# Fitting an antibody to a YCII-related domain

A glutamate, set between a lysine and a tyrosine, marks a polar helical stretch of the target, a YCII-related domain-containing protein. The binder is an antibody Fv. All structures and outcomes here come from computation, and none from experiment.

Target: MKYFAALAPMKDAQKSKEYRQQHLDFLKEQREAGHVFMYGRFADGAGGLVIYRGESLEAVEALVRQDPYVTSGARHYEVHEWDMQTDYTIQA

Starting design: VH: QVQLVQSGAEVKKPGASVKVSCKASGYTFEELVINWVRQAPGQGLEWMGWIGNNSGNTDYAQKVQGRVTMTADTSTSTAYMDLRSLRSDDTAVYYCARGLSETSNEDEEVWGQGTTVTVSS VL: DIVMTQTPLSLSVTPGQPASISCKSSQSLQVSSGRHFLYWYLQKPGQPPQLLIYEDSNRLSGVPDRFSGSGSGTDFTLKISRVEAEDVGIYYCMQNLHEFETFGQGTKVEIK

Modelled complex:
């Protein structure tokens, strides 16, 4: 199981406000399916970050393309495999 | 041409409701939100909220939360703002506006002509 | 809860002279990409507001080049290099980055 950082920089602020609930609903579905580990928006408003769990970059990119933020044009996106490190205990 | 045309002036008693309409033309109504902004006599602009014409989502300013409902009718390309439990300090010109959108290639911001709502006893 | 503070609130200008309006926000309007979510409006007497400048420094089509916006972070300025009679009205700054859209109090520009 690999981890992927999906950055979603702001593209269209008004569309980001309009489609926020649909985006959150999508993330809930992906969390329930085990595909999303962590998510949140940047405090400065630059966009958001979603940490995916998956087998390959291609599989994760296919999920990201279904995000209402991406399909509506509210956000740009880029996805990177992330070798996640921490000194803290993380609970699922 | 992009145009927003609002309903006519209203005179109301305290405690009543008002529903202002905003008919859009010249663009795809569903693609962009409508913002509502009011201006009391001699005062500045006060944002009231927005309605997403496709999603049906809304967000309202704290001062009017619980008294306002914003809706949209895509079949007529018309947005509505319903303000209830009117008070004298709701006397204002009410504007609808559609902003720019990079995604929808809209490079023009358009405001309605304004609707004067007077609340007096 | 973003507060937008304009100074001055009123400005009386001799025709052909420059004018400068300050807008300060209680939180940064600049994001890490370098974009500034700050907008300038003019409301001429008896008219609805009209957008002049979007994202700090970009003039809309048809806005004269005597209007310019600049700033960063929390501090923004609208300048009119030579004020003309048609520039009379109330100028508002606005932000749409955080929470809700928020307007400044307005700056009334008059001709002496």

H: and L: mark the binder's heavy and light chains, and unprefixed residues are the target's. Numbering is sequential along each chain. The parent is the best design so far.

## Mutant 1

Problem: How do H:Glu102 to Leu in CDR-H3 and L:Val31 to Thr in CDR-L1 affect the starting design?

Solution: The mutant ranks worse. Neither design is placed reliably on the target, so contacts cannot explain why.

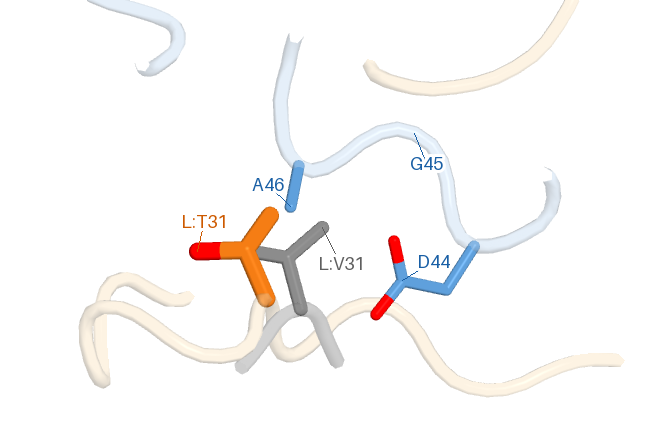
L:Val31 to Thr near Asp44, Gly45 and Ala46, with the old side chain gray, the new one orange and target residues blue. Only one of the repeated predictions is pictured each time, with dashes for its possible hydrogen bonds; the text follows the consensus of the predictions, so the two can differ.

## Mutant 2

Problem: What follows from H:Asn57 to Thr in CDR-H2 with L:Val31 to Tyr?

Solution: Predicted affinity is about unchanged, and the parent stays. The binding position remains uncertain.

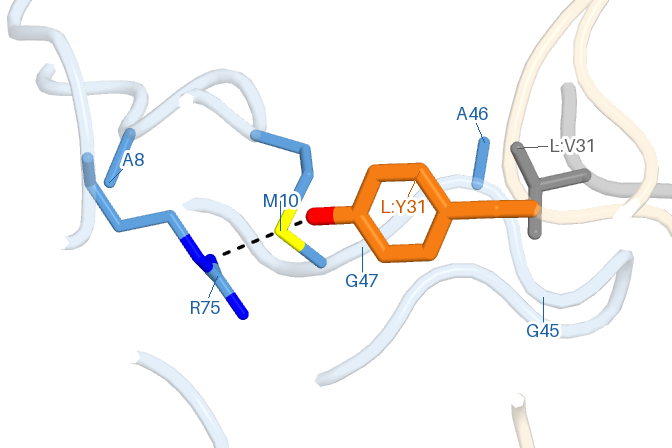
L:Val31 to Tyr near Met10, Gly45 and Arg75, with the parent overlaid on the mutant's pose.

## Mutant 3

Problem: How does H:Val33 to Glu in CDR-H1 fare with H:Asn53 to Ser in CDR-H2?

Solution: The pair is expected to reduce affinity. Without a trustworthy pose, the added charge's role is unknown.

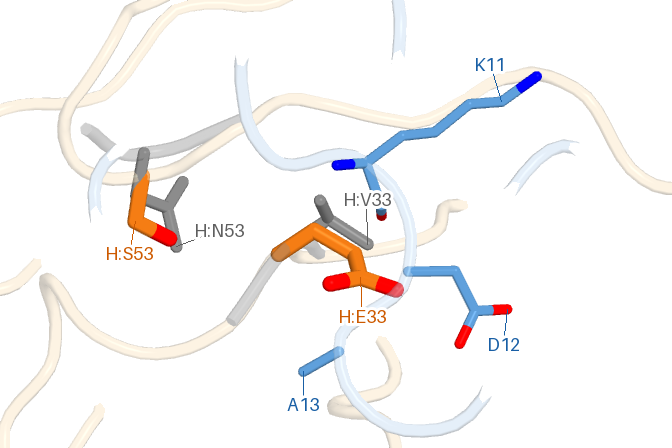
H:Val33 to Glu and H:Asn53 to Ser with Lys11, Asp12 and Ala13, the parent overlaid on the mutant's pose.

## Mutant 4

Problem: H:Asn57 to Ser and, in CDR-H3, H:Ser104 to Gly both trim side chains. What results?

Solution: The modelled interaction gets weaker. Placement is again too uncertain to offer a reason.

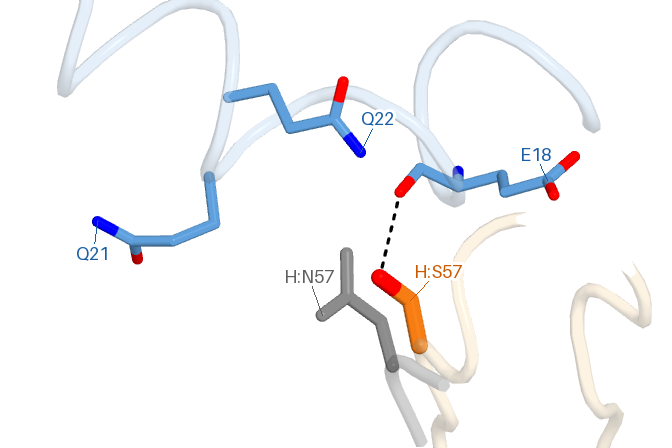
H:Asn57 to Ser near Glu18, Gln21 and Gln22.

## Mutant 5

Problem: What does L:Ser33 to Tyr do in CDR-L1?

Solution: It is expected to enhance affinity, and this mutant becomes the parent. A credible pose emerges, with the tyrosine against Pro9 and His76. Their rings plausibly offer a surface that serine is too small to cover.

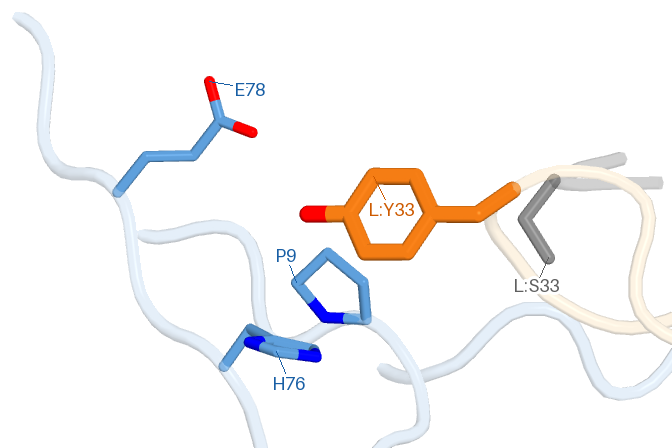
L:Ser33 to Tyr near Pro9, His76 and Glu78.

## Mutant 6

Problem: What comes of H:Gly52 to Ala and H:Asn54 to Ser, both in CDR-H2?

Solution: The modelled interaction gets far stronger, and both are kept. Alanine rests against Glu18, which glycine only grazes. Serine retains the backbone hydrogen bond to Glu18 and replaces a bond to Tyr19 with bonds to Glu18 and Gln22.

The backbones of H:Val33 and H:Asn53 also engage Glu18, and H:Ser55 meets Gln21, although some contacts with Gln14, Lys15 and Glu18 disappear. Small side chains probably let the loops surround the carboxylate, but neither mutation can be credited alone.

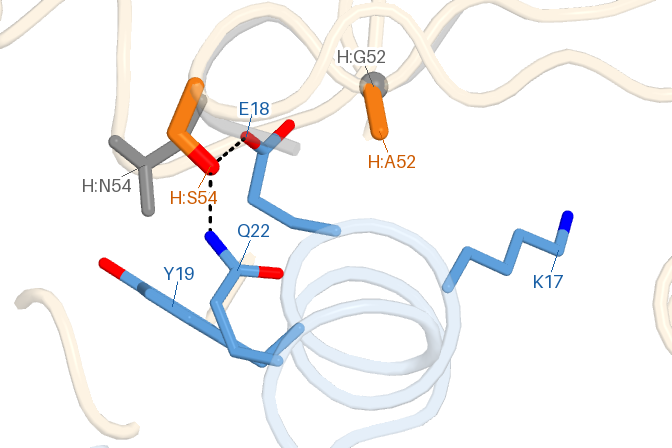
H:Asn54 to Ser and H:Gly52 to Ala near Glu18, Tyr19 and Gln22, with the parent overlaid on the mutant's pose.

## Mutant 7

Problem: What is the effect of H:Glu31 to Asn in CDR-H1 with L:Glu101 to Asp in CDR-L3?

Solution: The mutant ranks far worse. Asparagine gains a hydrogen bond to Tyr19, and aspartate keeps the salt bridge to Lys17. However, L:Asn96 loses its bond to Lys17, and H:Asn57 leaves Gln21. The shorter acid may draw the lysine out of position.

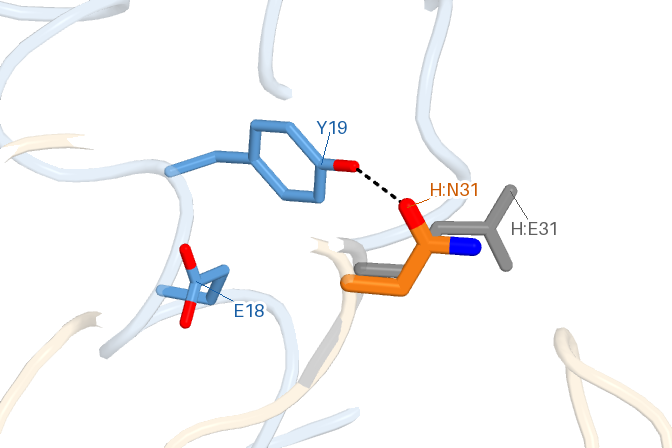
H:Glu31 to Asn near Glu18 and Tyr19.

## Mutant 8

Problem: How does CDR-H1 respond to H:Leu32 to Tyr?

Solution: The mutation is expected to reduce affinity sharply. Leucine's packing against Gln14 is lost, the ring only brushes Lys15 and Glu18, and H:Ser104 loses its hydrogen bond to Lys15. The larger residue seems to fit poorly in this parent.

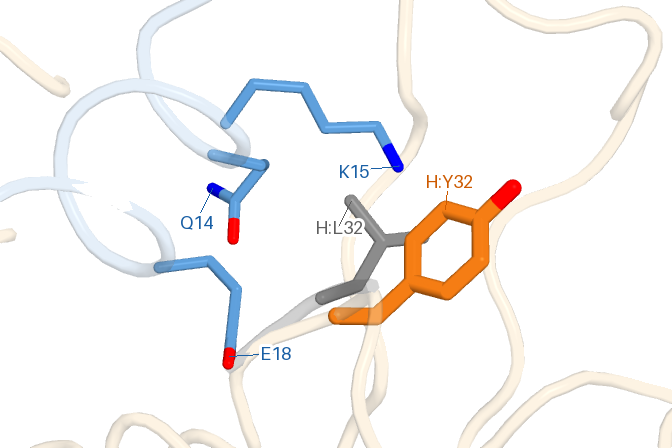
H:Leu32 to Tyr near Gln14, Lys15 and Glu18.

## Mutant 9

Problem: What happens with H:Thr103 to Pro in CDR-H3 and L:Arg35 to Gly in CDR-L1?

Solution: The modelled interaction gets far weaker, and the pose becomes unreliable. In the parent, both residues lie against Lys11, with threonine hydrogen bonding to Asp12 and arginine to the backbone of Met10 and Lys11. Neither replacement has a side-chain donor, which likely loosens the hold on this target loop.

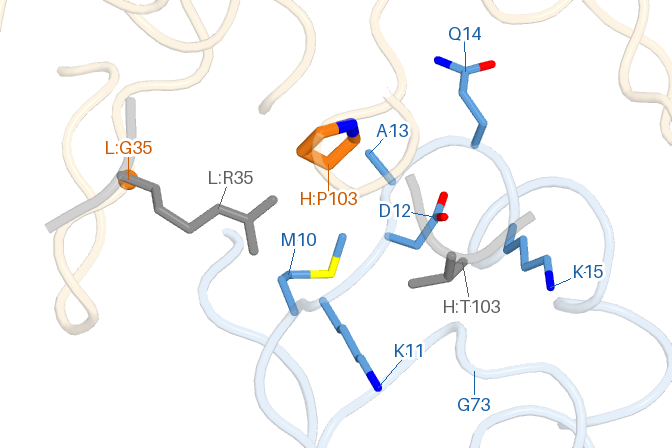
H:Thr103 to Pro and L:Arg35 to Gly near Met10, Lys11 and Asp12, with the mutant overlaid on the parent's pose.

## Mutant 10

Problem: Where does H:Leu32 to Tyr rank when paired with H:Ser104 to Asp?

Solution: It ranks worse than the parent. Tyrosine preserves packing with Gln14, and the H:Val33 backbone gains a bond there. Yet aspartate, despite its complementary charge, loses serine's bond to Lys15 and finds no lasting partner. H:Asn57 also slips off Gln21.

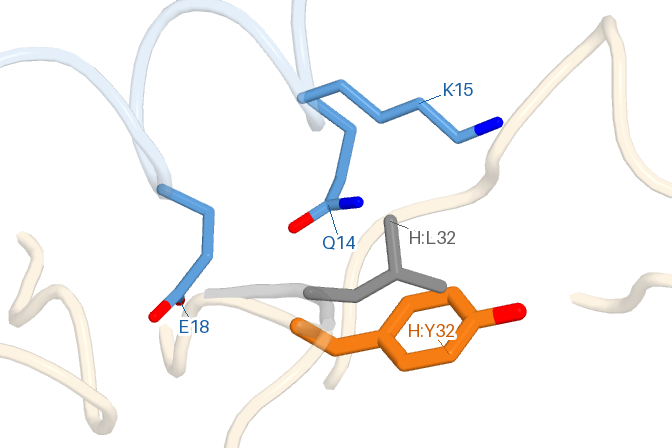
H:Leu32 to Tyr beside Gln14, Lys15 and Glu18.

## Mutant 11

Problem: What do H:Asn53 to Ile and H:Asn57 to Asp do together?

Solution: They are expected to enhance affinity and are carried forward. Aspartate stays against Gln21 and adds a salt bridge to Arg20, while isoleucine preserves the backbone bond to Glu18. Elsewhere, L:Glu99 shifts its packing from Lys17 to Arg41, and H:Leu32 leaves Gln14. The new charge pair is a plausible cause, though it is not tested separately.

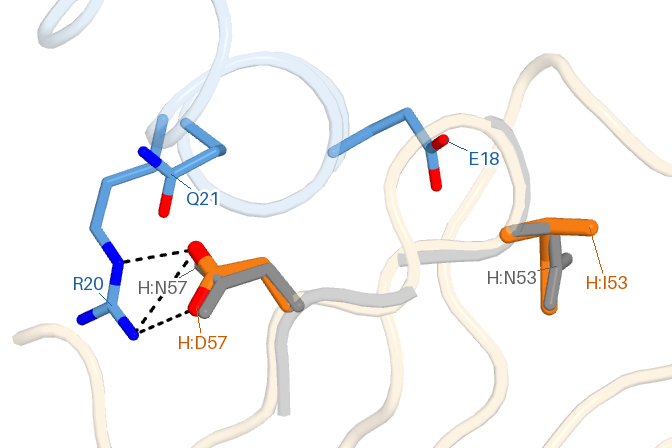
H:Asn57 to Asp and H:Asn53 to Ile near Glu18, Arg20 and Gln21.

## Mutant 12

Problem: How do H:Glu31 to Asn and L:Glu101 to Asp fare on this parent?

Solution: The mutant ranks worse. Either residue at H:31 only skims the target. The Lys17 salt bridge survives, but L:Asn96 again loses its bond, and L:Glu99 stops packing against Arg41. The repeat suggests that geometry around Lys17 matters as well as charge.

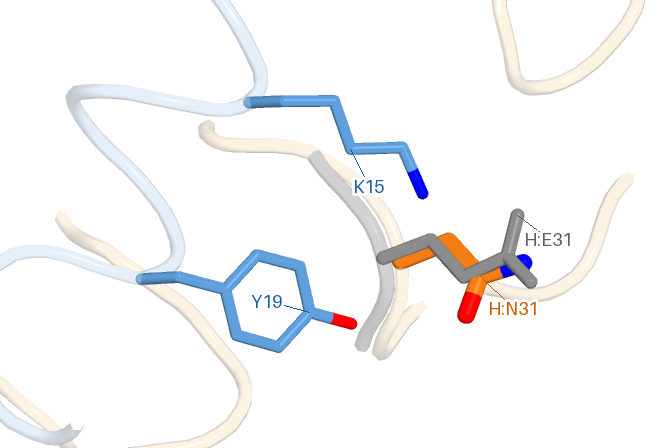
H:Glu31 to Asn near Lys15 and Tyr19.

## Mutant 13

Problem: What if H:Leu32 to Tyr comes with H:Gly99 to Pro in CDR-H3?

Solution: The modelled interaction gets stronger, giving a new parent. Leucine lies against Lys15 and glycine hardly reaches Gln14, whereas both replacements press against Gln14. The backbones of H:Glu31 and H:Val33 bond to that glutamine too, and H:Glu102 meets Asp12, though L:Glu99 loses packing with Arg41. Proline may shape the site to suit a tyrosine that ranks poorly in earlier settings, but the parent also differs.

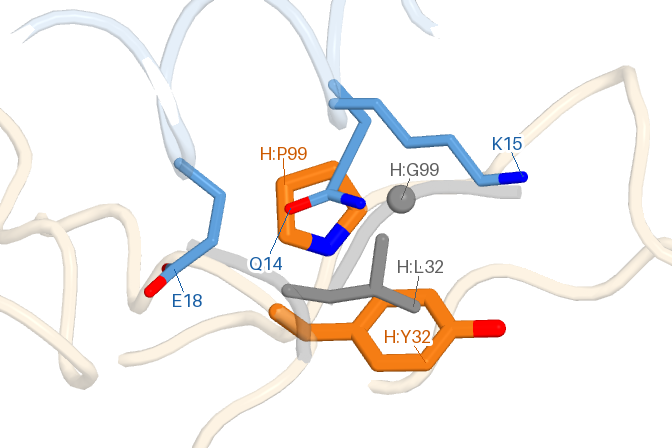
H:Leu32 to Tyr and H:Gly99 to Pro near Gln14, Lys15 and Glu18.

## Mutant 14

Problem: What follows from H:Pro99 to Val with L:Glu99 to Ala in CDR-L3?

Solution: The pair is expected to reduce affinity. Valine still contacts Gln14, but alanine gives up the salt bridges to Arg20 and Arg41. That loss probably outweighs new contacts from H:Val33 to Gln14 and L:His98 to Arg41, although losing proline's rigidity may contribute.

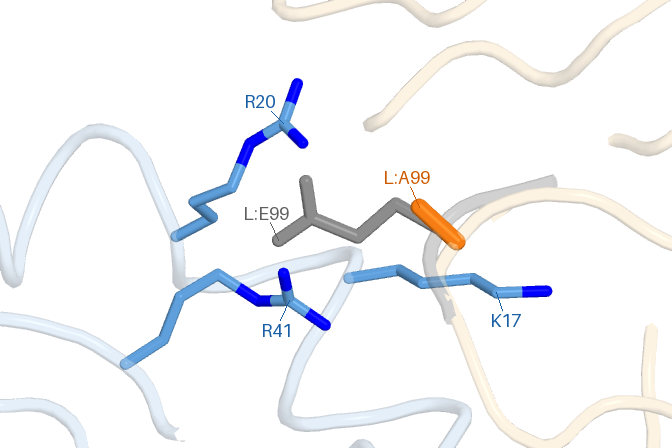
L:Glu99 to Ala near Lys17, Arg20 and Arg41.

## Mutant 15

Problem: H:Val33 to Thr keeps shape, and H:Asp57 to Glu keeps charge. What results?

Solution: This mutant ranks worse. Threonine reproduces valine's contacts, while glutamate retains the Arg20 bridge and adds a bond to the Gln21 backbone. However, H:Thr58 loses its backbone bond to Arg20, and H:Glu102 leaves Asp12. Either the acid's extra length or threonine's polarity could be responsible.

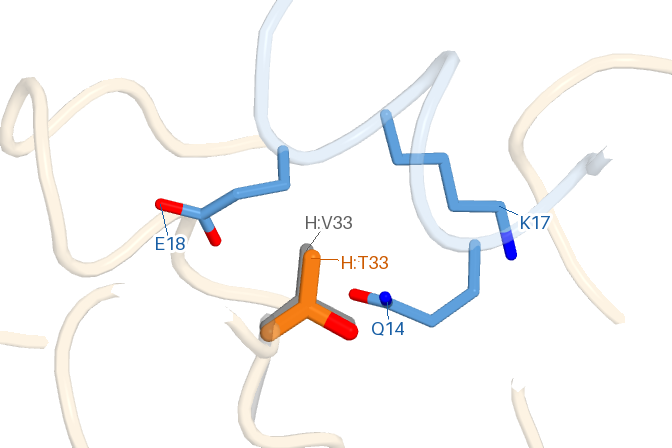
H:Val33 to Thr near Gln14, Lys17 and Glu18.

## Mutant 16

Problem: What does H:Ser55 to Gly do in CDR-H2?

Solution: The modelled interaction gets weaker. Packing against Gln21 fades, while H:Glu102 trades packing with Asp12 for a backbone bond. The missing side chain, or a floppier loop, may explain the drop.

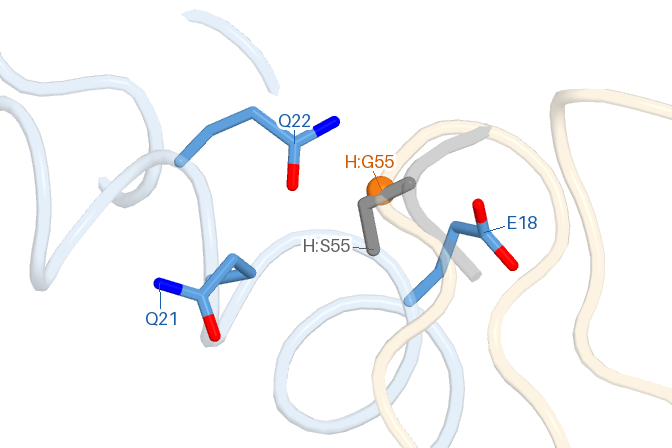
H:Ser55 to Gly near Glu18, Gln21 and Gln22.

## Mutant 17

Problem: How does H:Ser55 to Arg compare with the parent?

Solution: It ranks worse. Arginine keeps the Gln21 contact, reaches Gln22 and forms a salt bridge with Asp25, so the contacts do not explain the result.

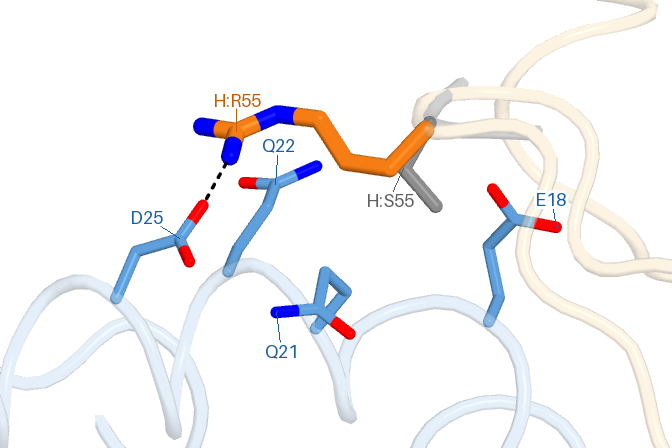
H:Ser55 to Arg near Gln21, Gln22 and Asp25.

## What this target wants

Mutant 13 is the overall best and ranks far better than the start. It carries L:Ser33 to Tyr, H:Gly52 to Ala, H:Asn54 to Ser, H:Asn53 to Ile, H:Asn57 to Asp, H:Leu32 to Tyr and H:Gly99 to Pro.

Final design: VH: QVQLVQSGAEVKKPGASVKVSCKASGYTFEEYVINWVRQAPGQGLEWMGWIAISSGDTDYAQKVQGRVTMTADTSTSTAYMDLRSLRSDDTAVYYCARPLSETSNEDEEVWGQGTTVTVSS VL: DIVMTQTPLSLSVTPGQPASISCKSSQSLQVSYGRHFLYWYLQKPGQPPQLLIYEDSNRLSGVPDRFSGSGSGTDFTLKISRVEAEDVGIYYCMQNLHEFETFGQGTKVEIK

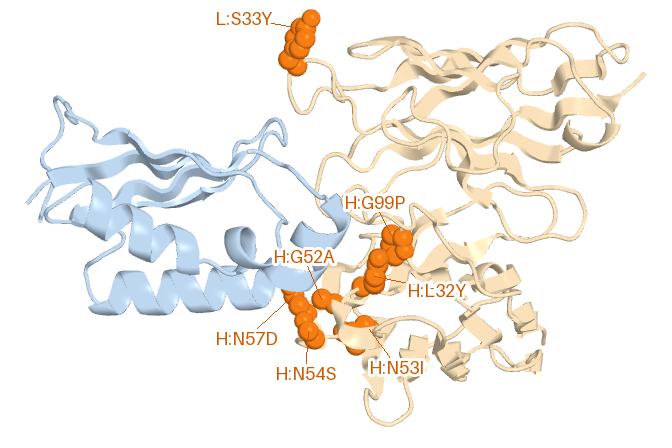
The final complex, with the target pale blue, the binder pale orange and side chains that differ from the start as orange spheres.

The predictions favor small residues, H:Ala52 and H:Ser54, beside Glu18, which takes backbone hydrogen bonds from CDR-H1 and CDR-H2. Gln14 suits the rings of H:Tyr32 and H:Pro99 together, and Gln21 suits serine at H:55.

The basic residues call for acids: H:Asp57 and H:Asp59 at Arg20, L:Glu99 between Arg20 and Arg41, and L:Glu101 at Lys17. The loop from Met10 to Asp12 takes hydrogen bonds from H:Ser101, H:Thr103 and L:Arg35, while nonpolar L:Val31 and L:Phe37 cover Met10. Tyrosine at L:33 helps early, though it is not among the final contacts.

The predictions disfavor glycine or arginine at H:55 and, in the settings tried, H:Tyr32 without H:Pro99. On the less certain evidence of paired mutations, they also argue against resizing or removing the salt-bridging acids, or stripping the donors that hold the target loop.